# A minibinder against an actinomycete class I SAM-dependent methyltransferase

A phenylalanine on one of the target's strands sat at the center of this site, touched by the helix and both strands of a 65-residue starting binder. The target was a class I SAM-dependent methyltransferase from Actinomycetes, possibly a single domain of it.

Target sequence: MHELDQQLIARWSASINGQIIDAGCGPGHWTSYLHGQGATIEGIDLVPEFINDARRRFPEVPFRLGSFIAMESADRIASGVLAWYSLIHISPDDVPLALREFARILVPGGHLLIGFFDGLPRTPSHMRLQLRTTGPLSRWSAF

Starting binder: MSMSDEIMEIIADILQKAMKRYKEKMKKAKEGGDPDWYNIKRFVLIVHPAPDNPDEVDIYFIDLD

Backbone model:
């Protein structure tokens, strides 16, 4: 784990009060790191060997076998979702399914962090968007 | 408040395009070192409610390199 990546993710995690889900946790290095920083966190991965290895290496850290495009978690149980390069393992066509699951399990006001690769120059560093309410009269506003 | 379908579509479009570009460059790298493969960039997308307005969402796009 790169030190700058650790600083970014730790600062993000420290701002979250409540359960964090590490979606696609692999062998559990990020889950364990954040758990050691005091986060309430659980790792989820589809690969049984990764979960078995994570549980063996980090026995005090919670890990669960599961798919982050169809999680068995209840609605609104997470205050944060971390997806650190885990989306590279699914088809681009499945990205909306993953995002729907992240949105489903997140509480209102929950945080999302996604690490991903791109081959293009930098896009804008910040956007502010109107959160659409559930009412039909809700309107988006641009910046 | 939950993330709206419109926010999800924006985020999905960003990620799907990035993933397709990444996968194409990785394929070229496997085929014998396309020089452009070294230009793959690492990004983080952070989404949370705006601190000063719960009806707004901030989306941060952070370049790690």
């Amino acid at each position: 784990m790169h030190e700058l990546d650790q600083q970014l993710i730790a600062r993000w995690s420290a701002s979250i009060n409540g359960q964090i889900i590490d979606a696609g946790c692999g062998p559990g290095h990020w889950t364990s790191y954040l758990h050691g920083q005091g986060a309430t966190i659980e790792g989820i991965d589809l690969v049984p060997e990764f979960i078995n290895d994570a549980r063996r290496r980090f026995p005090e850290v919670p890990f669960r076998l599961g798919s982050f495009i169809a999680m068995e978690s209840a609605d609104r149980i997470a205050s944060g979702v971390l997806a650190w390069y885990s989306l590279i393992h699914i088809s681009p066509d499945d990205v909306p399914l993953a995002l729907r699951e992240f949105a489903r399990i997140l509480v209102p006001g929950g945080h999302l962090l996604i690490g991903f690769f791109d081959g293009l120059p930098r896009t804008p560093s910040h956007m502010r968007l109107q959160l659409r309410t559930t009412g039909p009269l809700s309107r988006w506003s641009a910046f | 408040m939950s993330m709206s379908d419109e926010i999800m579509e924006i985020i999905a479009d960003i990620l799907q395009k990035a993933m397709k570009r990444y996968k194409e460059k990785m394929k070229k790298a496997k085929e014998g070192g396309d020089p452009d493969w070294y230009n793959i960039k690492r990004f983080v997308l952070i989404v949370h409610p705006a601190p000063d307005n719960p009806d707004e969402v901030d989306i941060y796009f952070i370049d790690l390199d």

Every structure and effect on binding here was a computed judgment of the interface, not a measurement. Each variant was made from the parent sequence, the best design so far, and replaced it only if predicted to be better. Swaps always refer to binder residues.

## The helix and the second strand

The Q16L variant was predicted to bind about as well as the parent sequence. On the helix, Q16 had hydrogen-bonded to the backbone of target P92 and touched P92, V95 and P96. Leucine kept only the packing on P92 and V95, suggesting that the hydrogen bond was dispensable.

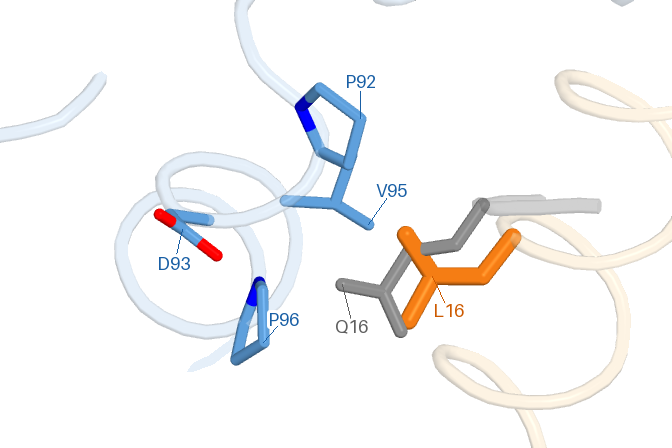
Q16L beside target P92, D93, V95 and P96, with the old side chain gray, the new one orange and target residues blue. The close-ups each come from a single predicted structure, whose polar contacts are dashed; only those that persist from model to model count as bonds in the text.

The computed outcome for I59F, on the second strand, was a wash. Phenylalanine kept the backbone bond and packing with target M127 but lost L129, so the larger side chain brought no new partner.

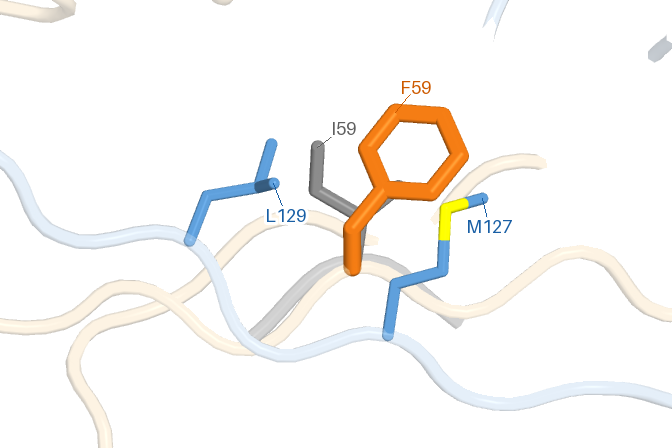
I59F with target M127 and L129.

D52Y was binding-neutral in the prediction. The loop aspartate had formed a salt bridge with target R128, whereas tyrosine made no lasting contact. That bridge apparently counted for little.

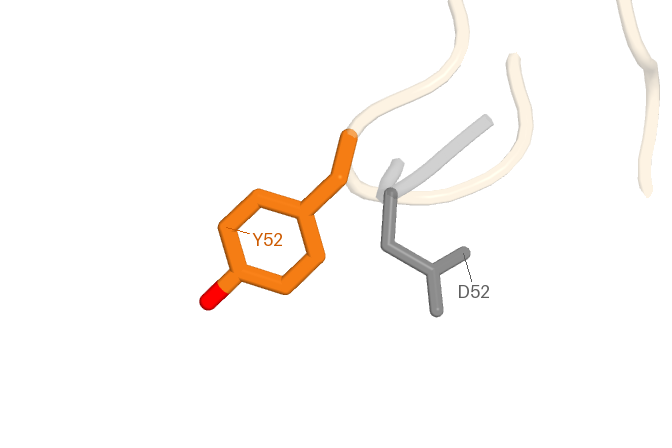
D52Y, with the old binder overlaid on the new pose and no target residue near enough to draw.

The E6M variant was modelled as an equally good binder. Methionine reached target W140 from a helix position that had been out of contact, but binder R42 lost its hydrogen bond to target Y85.

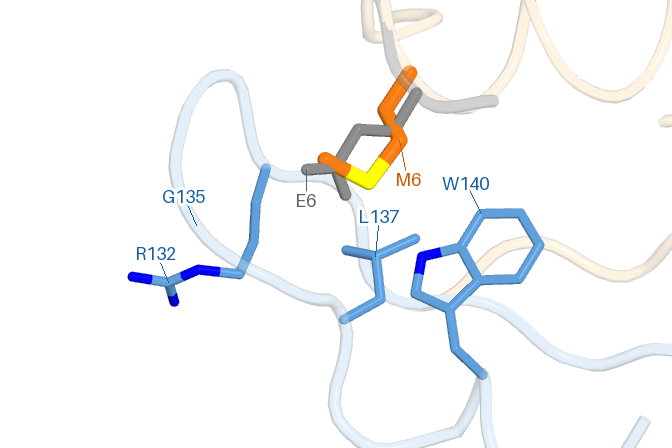
E6M near target R132, G135, L137 and W140.

## The helix face and the loop between the strands

Against the parent sequence, A18L was a predicted loss. Alanine had fitted against target F116 and D118, while leucine touched only F116, and binder K25 came away from target G119. The helix may need a small residue here to lie close.

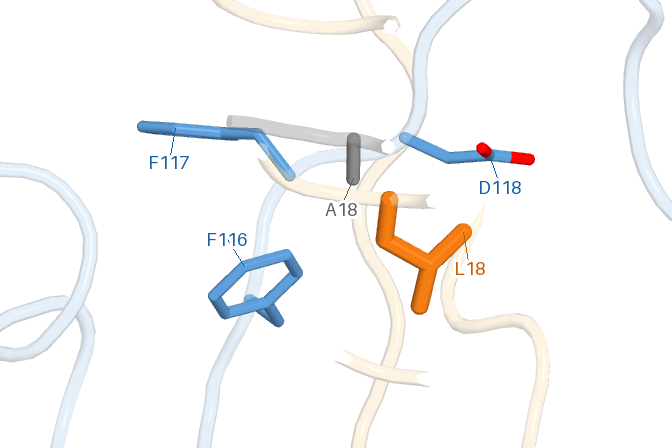
A18L against target F116, F117 and D118.

R21Y/D52H was a large loss for predicted binding. On the helix, Y21 traded a salt bridge with target D118 and packing on L120 for contacts with G119 and P121. H52 gave up the bridge to target R128, and the binder shifted. The tolerance of D52Y cast suspicion on R21Y, but neither swap was tested alone.

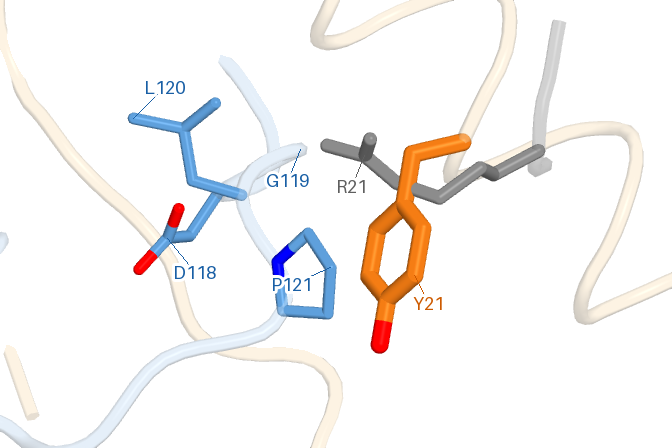
R21Y with target D118, G119, L120 and P121.

The L15I variant was expected to bind much like the parent sequence. Leucine had reached from the helix into a hydrophobic patch of target V95, L99, I114 and F116. Isoleucine held only V95 and F116, which seemed to suffice.

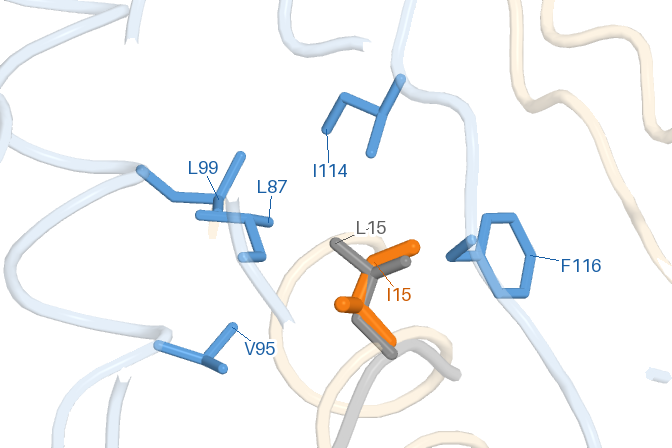
L15I among target L87, V95, L99, I114 and F116.

For Q16W, the computed result was a wash. Tryptophan stayed on target P92 and hydrogen-bonded to D93, giving up the P92 backbone bond and the packing on V95 and P96. The position evidently accepted quite different side chains.

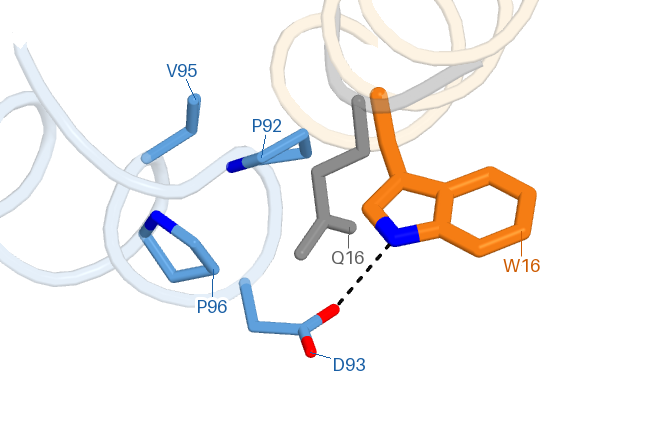
Q16W beside target P92, D93, V95 and P96.

K20A was neutral for predicted binding. Shortening this helix residue removed its contact with target P92, which binder Q16, M19 and K23 had also covered.

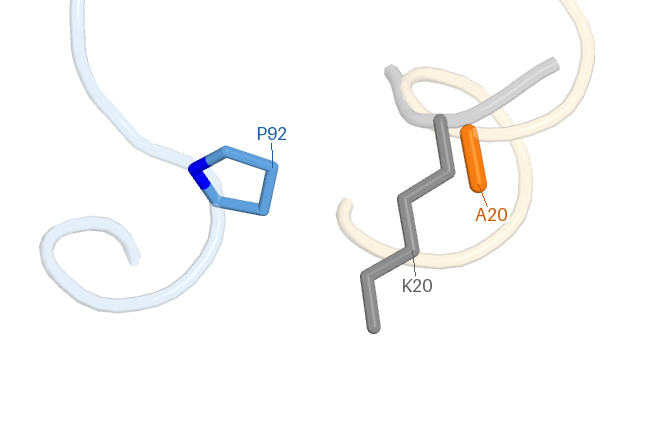
K20A next to target P92.

The D52K variant was predicted to be as good a binder as the parent sequence. Reversing the charge removed the bridge to target R128. The binder moved, and its D55 and V57 lost backbone bonds to target L131 and L129, hinting that this pairing was not essential.

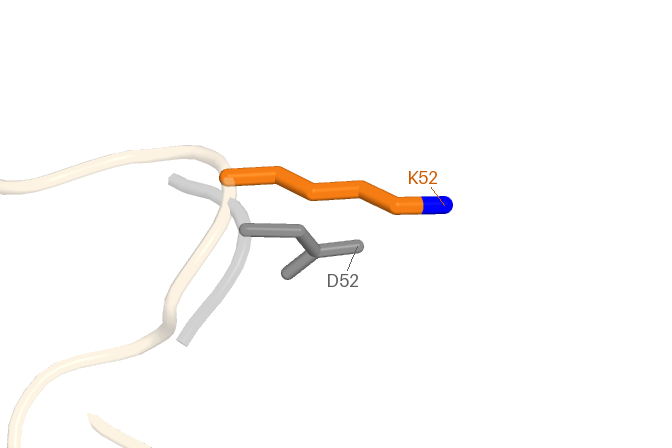
D52K, with the old binder superposed on the new pose and no target residue within drawing range.

The computed outcome for M8L was a gain, and it became the parent sequence. Methionine had rested on target L99, and leucine reached A103 as well. A branched, less flexible side chain probably suited this nonpolar stretch of target helix. Binder M1 also picked up target G109.

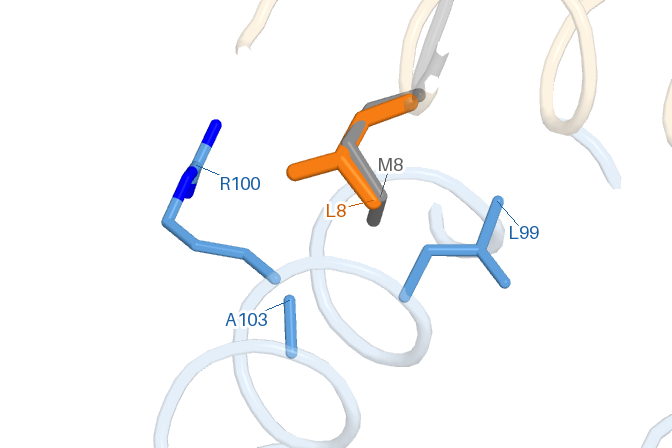
M8L against target L99, R100 and A103.

## The strands and their flanks

F61V was a gain for predicted binding and was carried forward with M8L. In the parent sequence, this second-strand position had only a backbone hydrogen bond to target S125, which valine kept. Valine favors strands, which may have helped, but the contacts did not explain the gain.

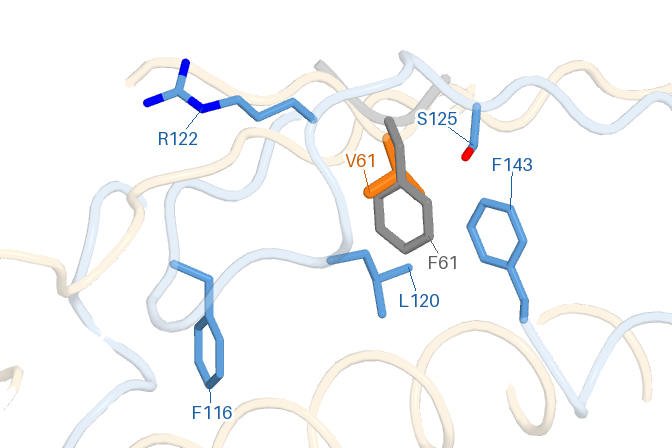
F61V near target F116, L120, R122, S125 and F143.

The I10V/L64E variant was predicted to be a far worse binder than the parent sequence. On the helix, I10 had packed against target M127 and L129, whereas valine only grazed L131. Near the C-terminus, glutamate replaced a leucine lying on target W84 and put a negative charge close to target D5. The binder shifted, and either the lost packing or the repulsion could have been responsible.

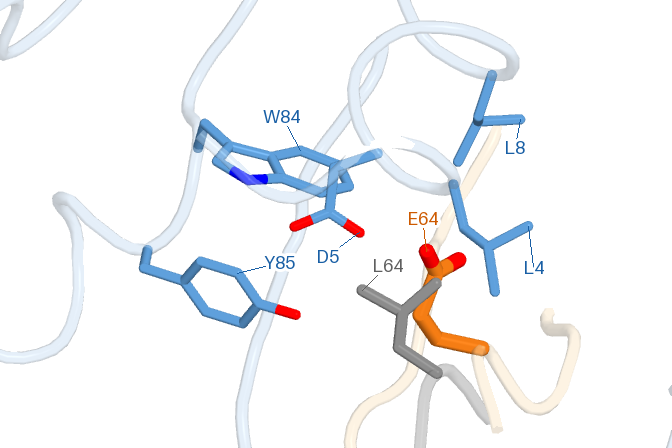
L64E with target L4, D5, L8, W84 and Y85.

F43Y, on the first strand, came out as a wash in the prediction. The binder moved, and tyrosine kept the backbone bond to target F116 and packing on F116 and D118, losing F117 and G119. Its hydroxyl found no hydrogen-bond partner on the target.

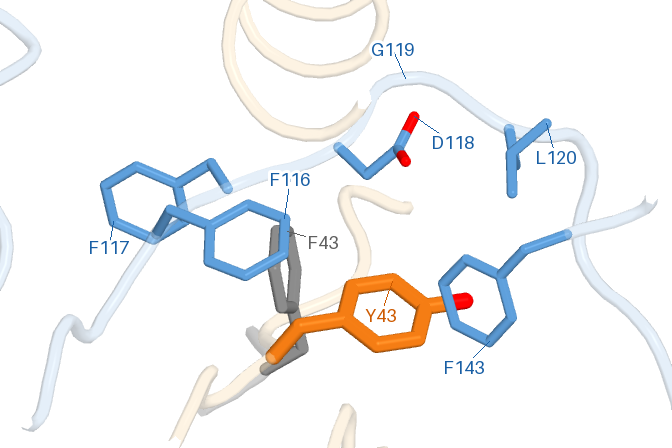
F43Y beside target F116, F117, D118 and G119.

R42D/I59E was a large loss for modelled binding. On the first strand, D42 still touched target Y85 and F117 but lost the salt bridge to D5, now a like charge. E59 left target M127, backbone bond included, for a bridge to R132 as the binder shifted. Both swaps put an acid in a largely nonpolar setting, and their effects could not be separated.

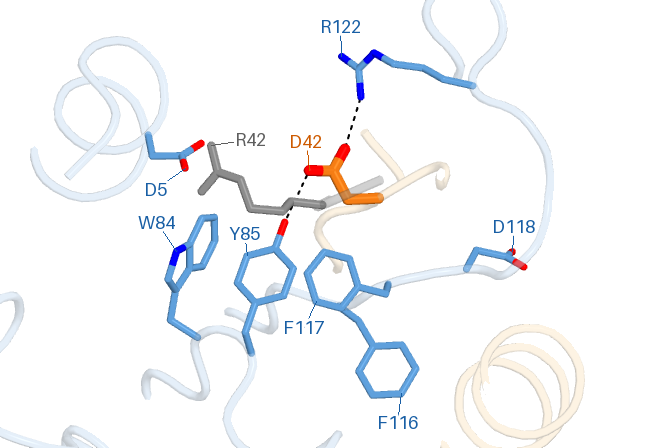
R42D with target D5, W84, Y85, F117 and D118.

The K41R variant was expected to match the parent sequence. Lysine, at the start of the first strand, had bonded to the backbone of target D118 and G119. In a shifted pose, arginine kept a backbone bond to D118, so the main chain seemed to matter more than the choice of basic residue.

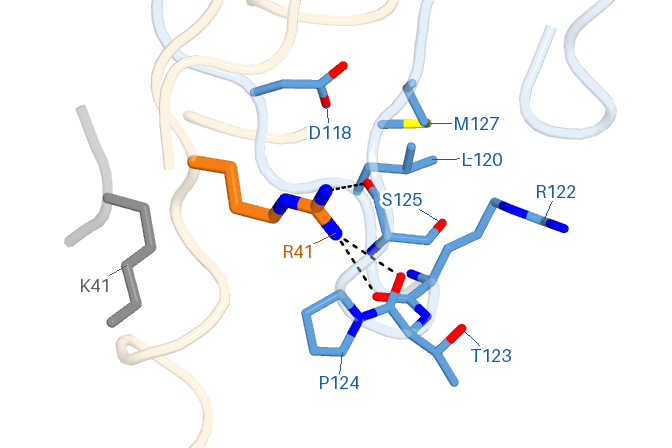
K41R near target D118, L120, R122 and S125.

Compared with the parent sequence, F43K/V44A was a predicted gain, and both swaps were kept. K43 retained the backbone bond to target F116 and packing on F116 and D118, lost F117 and G119, and added a salt bridge to D118. A44 stayed on target W84 but no longer reached target L8 or L113. The binder shifted as well. The new charge pair was a plausible cause, though neither swap was isolated.

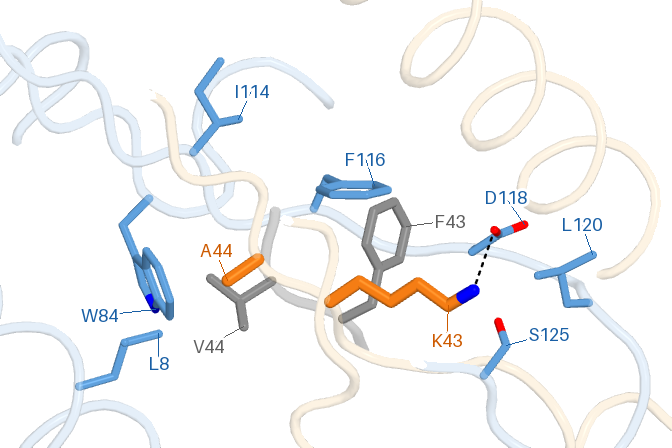
F43K/V44A among target L8, W84, I114, F116 and D118.

## The interface as a whole

The best design combined M8L, F61V, F43K and V44A. It was predicted to bind far better than the starting binder, with a confidently modelled interface.

Final binder: MSMSDEILEIIADILQKAMKRYKEKMKKAKEGGDPDWYNIKRKALIVHPAPDNPDEVDIYVIDLD

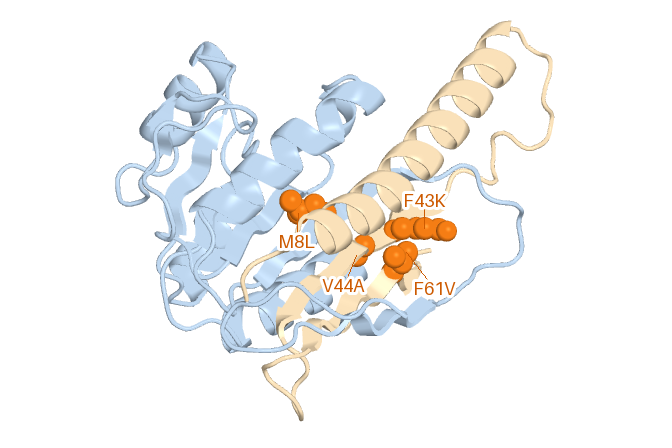
The final complex, with the target pale blue, the binder pale orange and the side chains changed from the start as orange spheres.

The predictions favored a binder whose first strand paired, through the backbone of positions 41, 43, 45 and 47, with target D118, F116, I114 and L112. Alongside it, nonpolar helix residues at 8, 11, 15 and 19 covered target V95, L99, A103 and F116. Leucine was preferred to methionine at 8, alanine to leucine at 18, and valine to phenylalanine at 61.

Positive charge appeared to suit the flanks, with binder R21 and K43 at target D118 and binder R42 at target D5. The support for K43 came only together with the small A44. Binder positions 6, 16, 20 and 52 tolerated the single swaps tried, and the best design did without the second strand's original backbone pairing.

The predictions argued against bulk at binder position 18. On the weaker evidence of paired swaps, they also disfavored losing R21, shortening I10, and placing acids at 42, 59 or 64, particularly beside target D5.